# A minibinder at the sheet edge of a bacterial universal stress protein

The surface covered by this binder centred on the C-terminal β-strand of a bacterial universal stress protein. The strand offered backbone groups for pairing and a run of hydrophobic side chains, with helices nearby. The 77-residue minibinder laid its fourth strand along this edge and its second helix across the neighbouring surface. All structures and effects described here are a structural model's predictions, plausible but unverified by experiment.

Target sequence: MYHRILVAVENSEADRAILAHVARLAKLTGAELLLVHVADGWAARHFDELKLRESEEMKADRAYLEELRRDLTSQGFTVEARLALGDPATELIKAAADQHADLIAMSTHGHRFISDVLHGATADRVRHLVKIPVLLLRAQ

Starting binder sequence: DDDDEDDDEDDEEEVAIIEIDDEPVILRKYKDGTYELEYYDPDENIPIILIFKGSIEEAKERFEEELRAIREASRNQ

Here is the predicted structure of the unmutated complex.
């Protein structure tokens, strides 16, 4: 079914639920995991252009990702983790293509009903622009 | 009647409610060929939507297999 699952992580409590779900999928399918967090904001969007040094927030993001990677690896999964900088939808689509993901899993926020999966610009753009399945999990 | 709010959320065409292993699941088909499967994760009790493209036959088959695989893993915990 799936061979490589990209999981968009947010550095929030929402990560627990989506990682738990995707880990069950990966256990059944033997899929490898690619964890991606996209740092967004003025500094992240201009990071290379202005040759900025990593902020304390970016360092914390990397440490969080590495902790998740180690935890999943200790459970027997093959896991890579990546911090991307820029527009979330653009970077997730690029990472999925670059790493040949066959599923993108991500959390959504701000809506309570599944039928109105919104409409967060990120989730909406990702699902319209990729040709692989997208799994959305409603965050708390 | 013309609802200006939302043109049916990406031009939704069809909705079906089916049961798989006693769980109600909503299958939605959109005009652009996209399908959505909406259900609750039985262990986490949270809403999950799987979005994919394909034929109706493929959509039903993929949906049933994927949900069975997910539920089987959860039940073994």
């Amino acid at each position: 079914m799936y061979h490589r699952i990209l999981v968009a992580v947010e550095n929030s409590e929402a990560d627990r639920a989506i990682l738990a779900h995707v880990a069950r999928l990966a256990k059944l399918t033997g899929a490898e995991l690619l964890l991606v967090h996209v740092a967004d904001g003025w500094a992240a969007r201009h990071f290379d252009e202005l040759k900025l040094r990593e902020s304390e927030e970016m360092k914390a993001d990397r440490a969080y990702l590495e902790e998740l990677r180690r935890d999943l690896t200790s459970q027997g999964f093959t896991v890579e983790a990546r911090l991307a900088l820029g527009d979330p939808a653009t970077e997730l689509i690029k990472a999925a293509a670059d790493q040949h993901a066959d599923l993108i899993a991500m959390s959504t926020h701000g809506h309570r009903f599944i039928s109105d999966v919104l409409h967060g610009a990120t989730a909406d753009r990702v699902r319209h622009l990729v040709k692989i399945p997208v799994l959305l999990l409603r965050a708390q | 009647d013309d609802d200006d709010e939302d043109d049916d959320e990406d031009d939704e065409e069809e909705v079906a409610i089916i049961e798989i292993d006693d769980e109600p699941v909503i299958l939605r088909k959109y005009k652009d060929g996209t399908y959505e499967l909406e259900y609750y994760d039985p262990d986490e009790n949270i809403p999950i939507i799987l979005i994919f493209k394909g034929s109706i036959e493929e959509a039903k088959e993929r949906f049933e297999e994927e949900l069975r695989a997910i539920r089987e893993a959860s039940r073994n915990q």

Each mutant changed one binder residue and was compared with the incumbent, the best design up to that point.

## The pairing strand and the first helix

Ile49Val shortened a fourth-strand residue that lay against target Val117 and paired its backbone with target Leu136. Given this mutation, the model expected essentially unaltered binding, and the starting design stayed. Valine lost the Val117 contact but kept the pairing, suggesting that the backbone mattered more here.

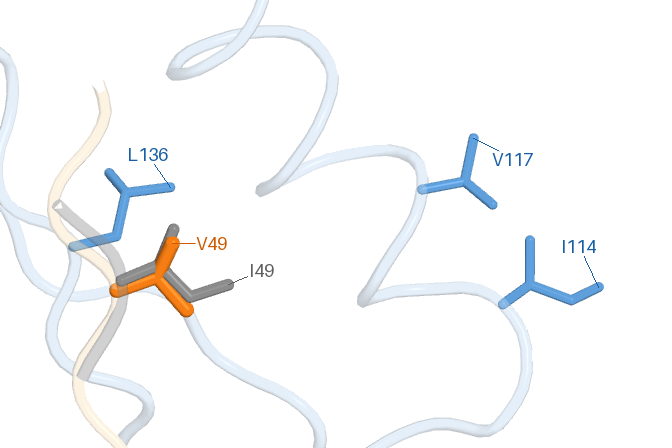
Ile49Val, with the old side chain in gray, the new one in orange, and target Ile114, Val117 and Leu136 in blue. Here and below, any dashes link polar atoms that lie close in one sampled model; the description keeps to bonds found in a majority of the models.

Glu9Leu replaced a first-helix acid that had no stable contact with the target. The model estimated little change in binding, and the mutation was dropped. Leucine found no partner either, while binder Glu38 and Tyr40 left target Ile114 at no evident cost.

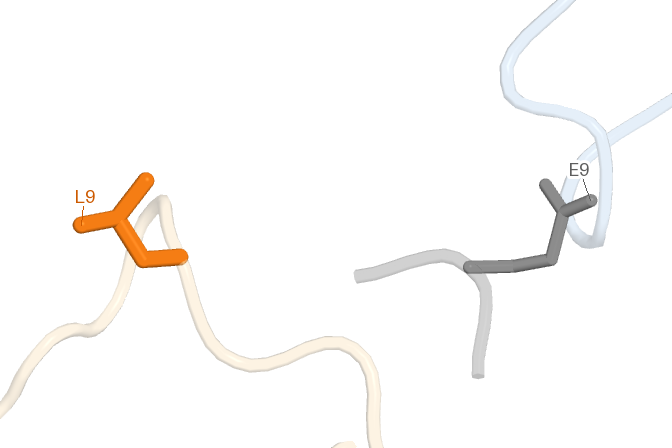
Glu9Leu, with the old binder overlaid on the new pose and no target residue near enough to draw.

Glu9Asp shortened the same unengaged residue but kept its charge. It made a useful comparison, because it too left predicted binding about level and was not kept. Aspartate stayed clear of the target, although binder Glu65 now touched target Met1.

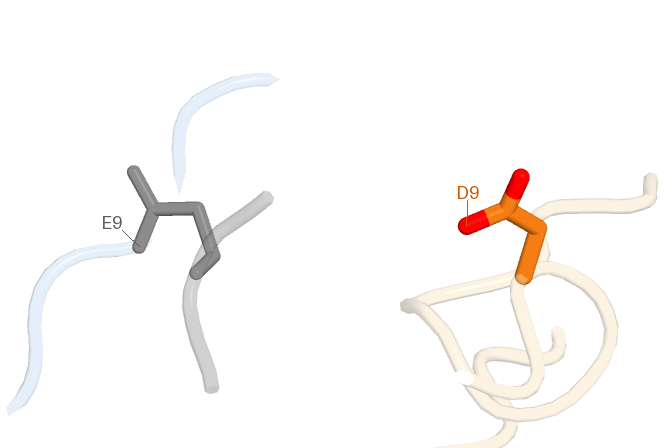
Glu9Asp, with the old binder overlaid and no target residue in range.

## The second helix and the sheet beside it

Arg62His altered a second-helix residue that only grazed target Tyr2 and Pro133. In this mutant, predicted recognition of the target was better, and it became the incumbent. Histidine settled against target Met1 and Tyr2, probably because a compact ring fitted there better than a long, flexible cation. Elsewhere, binder Lys53 hydrogen-bonded to the backbone of target Arg127 and Val130, and binder Glu65 met target Met1. The binder gave up the packing of Tyr40 on target Ile114 and of Ile48 on target Leu135, along with Asp41's salt bridge to target Arg24.

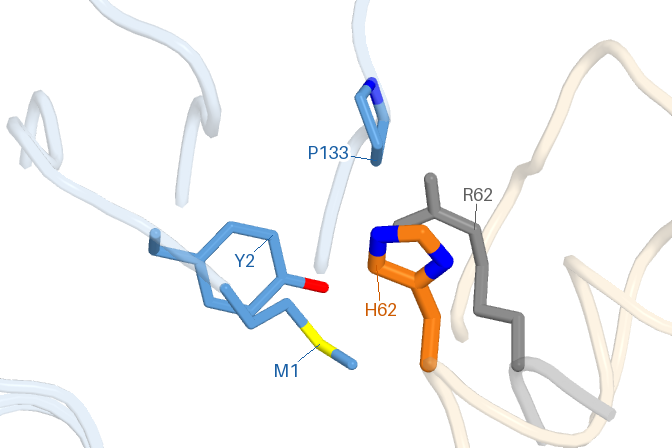
Arg62His beside target Met1, Tyr2 and Pro133.

Arg68Ala trimmed a residue of the same helix that brushed target Leu28. With alanine there, the model expected diminished binding, so arginine stayed. Alanine made no lasting contact, binder Lys53 lost its hydrogen bonds to the target backbone, and binder Glu66 left target Leu135. These indirect losses may have outweighed new contacts with target His21 and Arg24.

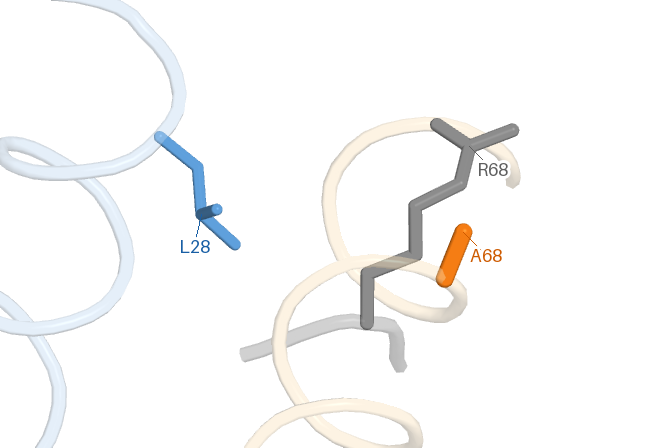
Arg68Ala beside target Leu28.

Ile51Ser changed a fourth-strand residue that packed against target Arg127, Val134 and Leu136 and paired with the Val134 backbone. The model estimated that it weakened binding, and it was rejected. Serine kept the pairing and hydrogen-bonded to Arg127, but the packing was gone. A small polar group apparently could not replace the hydrophobic bulk, even with contacts gained elsewhere by binder Asp41 and Ile48.

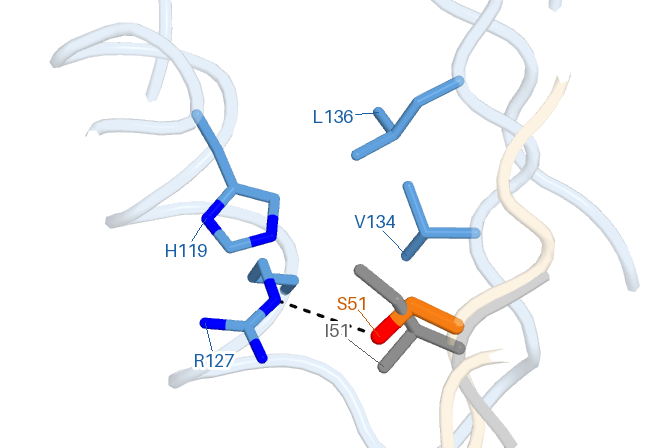
Ile51Ser among target His119, Arg127, Val134 and Leu136.

Glu66Phe replaced a second-helix residue that hydrogen-bonded to target His21 and rested on target Leu25 and Leu135. The mutation was instructive because it impaired predicted binding, and glutamate stayed. The model could not place this mutant reliably, so its contacts were uncertain. A rigid ring may have crowded the site while forfeiting the hydrogen bond.

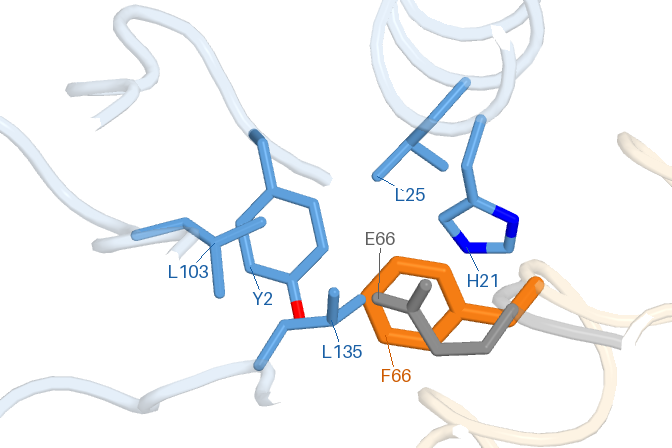
Glu66Phe among target Tyr2, His21, Leu25, Leu103 and Leu135.

Tyr40Leu changed a third-strand residue that no longer touched the target consistently. Modelled recognition was poorer in this mutant, and the incumbent stood. Leucine was equally unengaged. Binder Glu66 lost contact with target Leu25, while contacts appeared at target Phe113, His21 and Arg24. These mixed shifts did not clearly explain the decline.

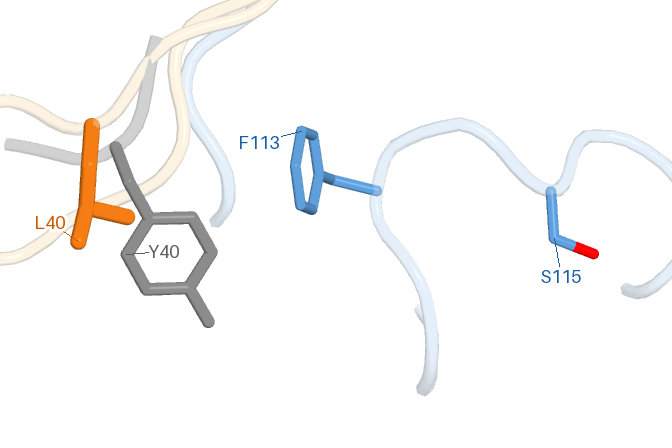
Tyr40Leu near target Phe113 and Ser115.

## The target's C-terminus and the interface rim

Pro47Ile altered a fourth-strand residue that lay against target Arg138 and paired with its backbone. Given isoleucine, the model expected greatly improved binding, and this mutant, which also carried His62, became the incumbent. Ile47 kept the pairing and packed against target Gln140 instead. Binder Asn45 gained both backbone pairing and packing with Gln140, and binder Ile46 reached target Ala139. Proline lacks an amide hydrogen and fits poorly in regular strands, whereas β-branched isoleucine favors them, so the exchange probably let the paired strand extend to the target's terminus.

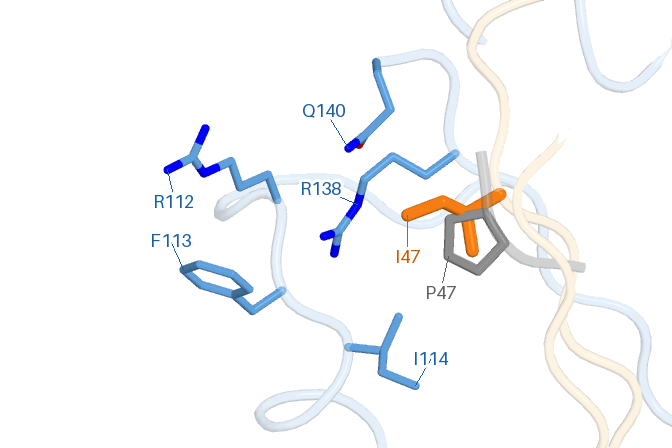
Pro47Ile with target Arg112, Phe113, Ile114, Arg138 and Gln140.

Thr34Leu enlarged a third-strand residue with no regular target partner. The model estimated about the same binding, and threonine stayed. Leucine only skimmed target Arg127, presumably burying too little surface to matter.

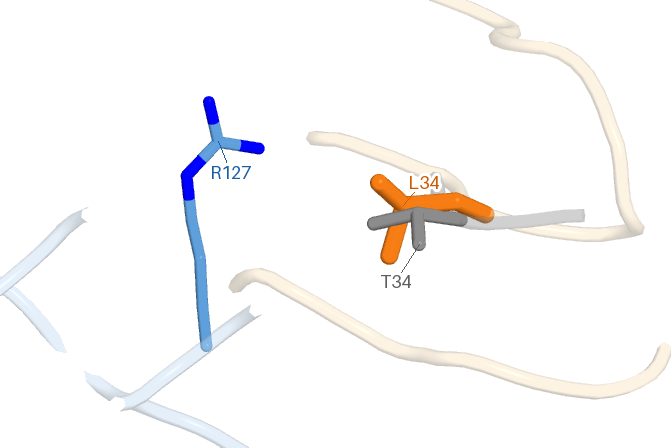
Thr34Leu near target Arg127.

Asn76Asp added a charge in the binder's tail, where asparagine had no settled contact. It was worth a look because it scarcely moved predicted binding, and it was not kept. Aspartate formed a salt bridge with target Arg24, and binder Ile47 touched target Arg138. An exposed ion pair on a loop may barely have repaid the cost of shedding water and losing mobility.

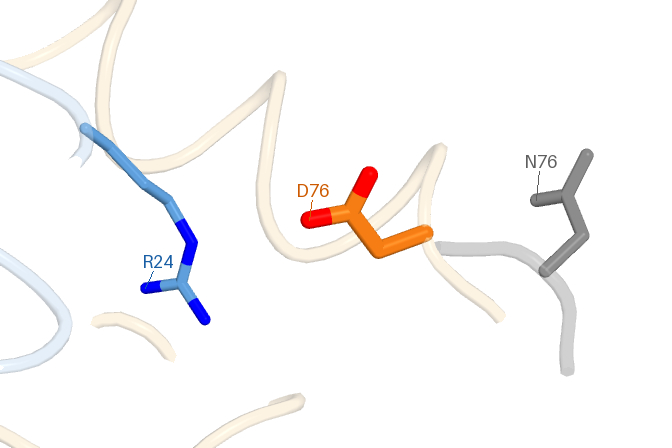
Asn76Asp beside target Arg24, with the old binder overlaid.

Asp4Phe put an aromatic ring at a first-helix position without stable target contact. Predicted recognition was intact but no better, so aspartate stayed. The ring found nothing on the target to rest against.

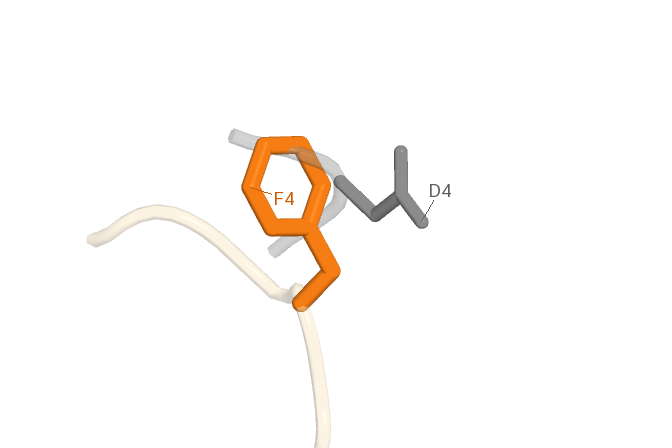
Asp4Phe, with the old binder overlaid and no target residue nearby.

## The central contacts and their surroundings

Ile49Thr revisited a position that now held the target only through backbone pairing with target Leu136. Given threonine, the model expected similar binding, and isoleucine stayed. The pairing survived, as it had with valine. All three residues are β-branched, which may have sufficed to maintain the strand.

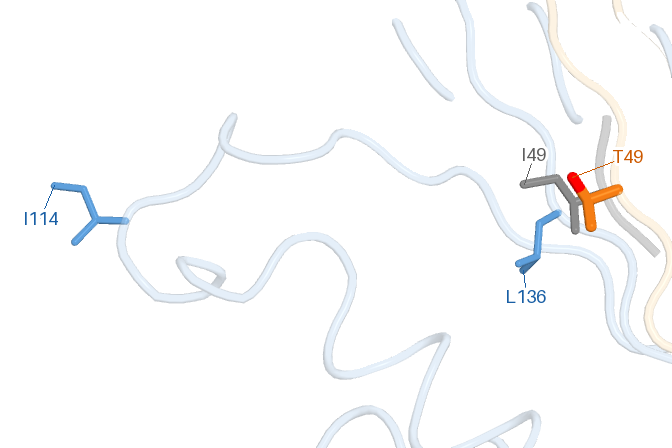
Ile49Thr with target Ile114 and Leu136.

Ile70Leu reshaped a second-helix side chain that leaned on target His21. The model estimated no appreciable change in binding, and the incumbent remained. Leucine made the same contact, suggesting that either branching pattern suited the site.

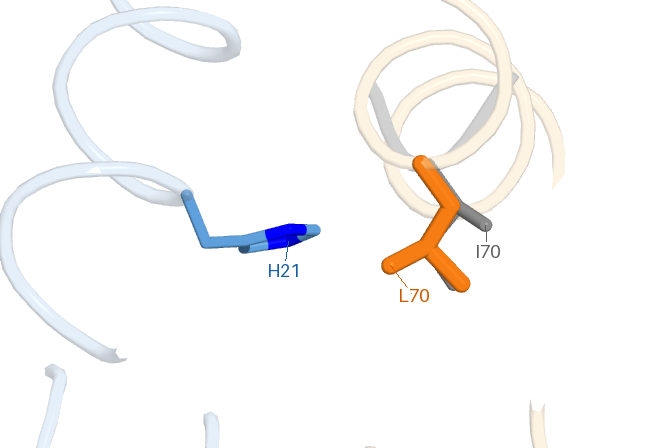
Ile70Leu beside target His21.

Asp32Met removed a charge from a binder loop position without a consistent partner. It too left predicted binding about where it was, and it was dropped. Methionine stayed unengaged, and a contact between binder Leu50 and target Leu135 brought no evident benefit.

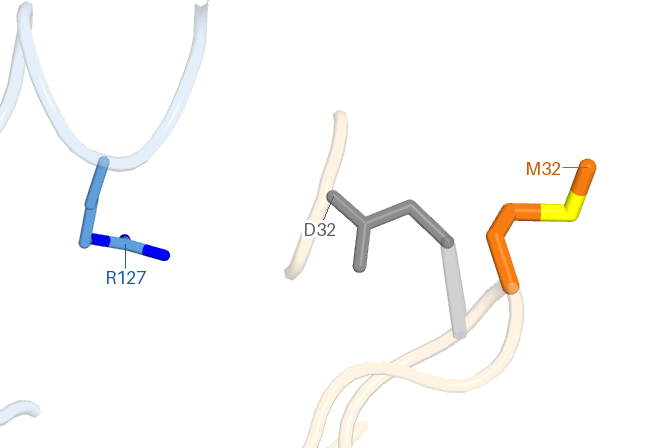
Asp32Met with target Arg127.

Glu36Met replaced a third-strand acid that had formed a salt bridge with target Arg127 at the start but had no stable partner in the incumbent. Modelled recognition was much the same in this mutant, which was not adopted. Methionine reached target Leu118, and binder Ile47 touched target Ile114, contacts perhaps too peripheral to help.

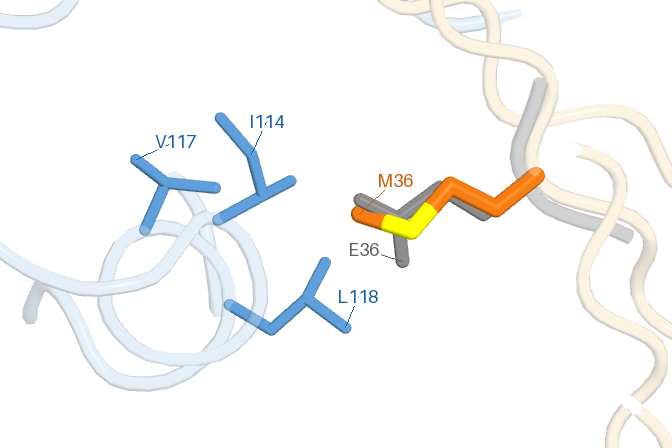
Glu36Met with target Ile114, Val117 and Leu118.

Glu36Leu put a branched hydrophobe in place of the same free acid. Given leucine, the model again expected little difference in binding, and glutamate stayed. Leucine also met target Leu118, while binder Ile49 regained target Val117. Together, the two mutants suggested that extra packing on this flank added little.

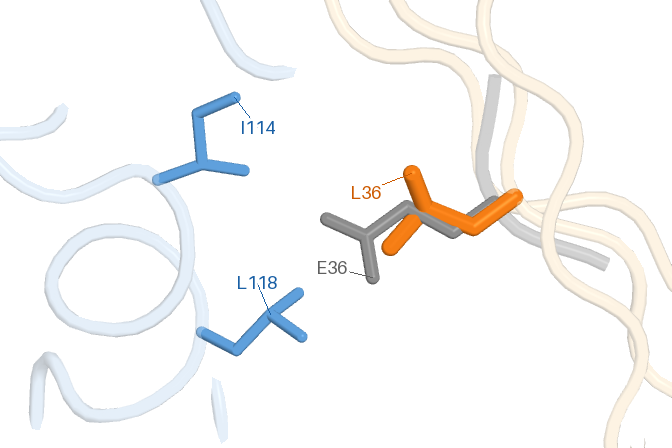
Glu36Leu with target Ile114 and Leu118.

Asp11Ser neutralized a first-helix residue that made no lasting target contact. The model estimated essentially unchanged binding, and the incumbent stood. Serine likewise had no partner, which probably explained the indifference.

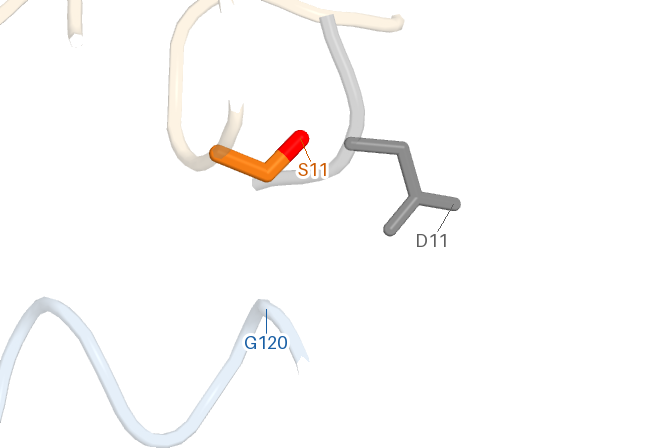
Asp11Ser near target Gly120, with the old binder overlaid.

## The interface as a whole

The best design combined Arg62His and Pro47Ile. It was predicted to bind far better than the starting design, with a confidently modelled interface.

Final binder sequence: DDDDEDDDEDDEEEVAIIEIDDEPVILRKYKDGTYELEYYDPDENIIIILIFKGSIEEAKEHFEEELRAIREASRNQ

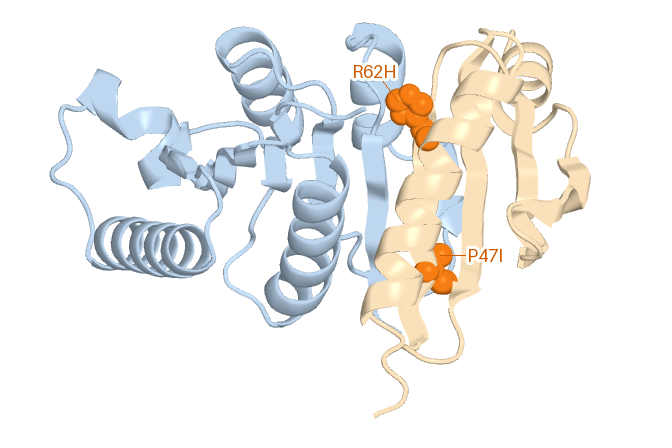
The final complex, with the target in pale blue, the binder in pale orange, and the side chains that differ from the start as orange spheres.

The predictions favored, above all, an uninterrupted strand in which binder residues 45, 47, 49 and 51 paired with target Gln140, Arg138, Leu136 and Val134, respectively. Position 47 did best with strand-forming isoleucine, position 51 appeared to need hydrophobic bulk, and position 49 accepted each β-branched residue tried. Binder Ile46 and Ile48 covered target Leu137, and binder Phe52 covered target Pro133, although none of these was varied.

On the binder's second helix, the model favored a compact histidine at 62 against target Met1 and Tyr2. It also preferred glutamate at 66, which could hydrogen-bond to target His21 while lying on target Leu25 and Leu135. Either isoleucine or leucine served at 70.

The predictions argued against proline at 47, a small polar residue at 51 and a bulky aromatic at 66. They also favored keeping binder Tyr40 and Arg68, despite their scant direct contact. Changes to the first helix, a salt bridge from the tail and added packing on target Leu118 offered no clear predicted gain.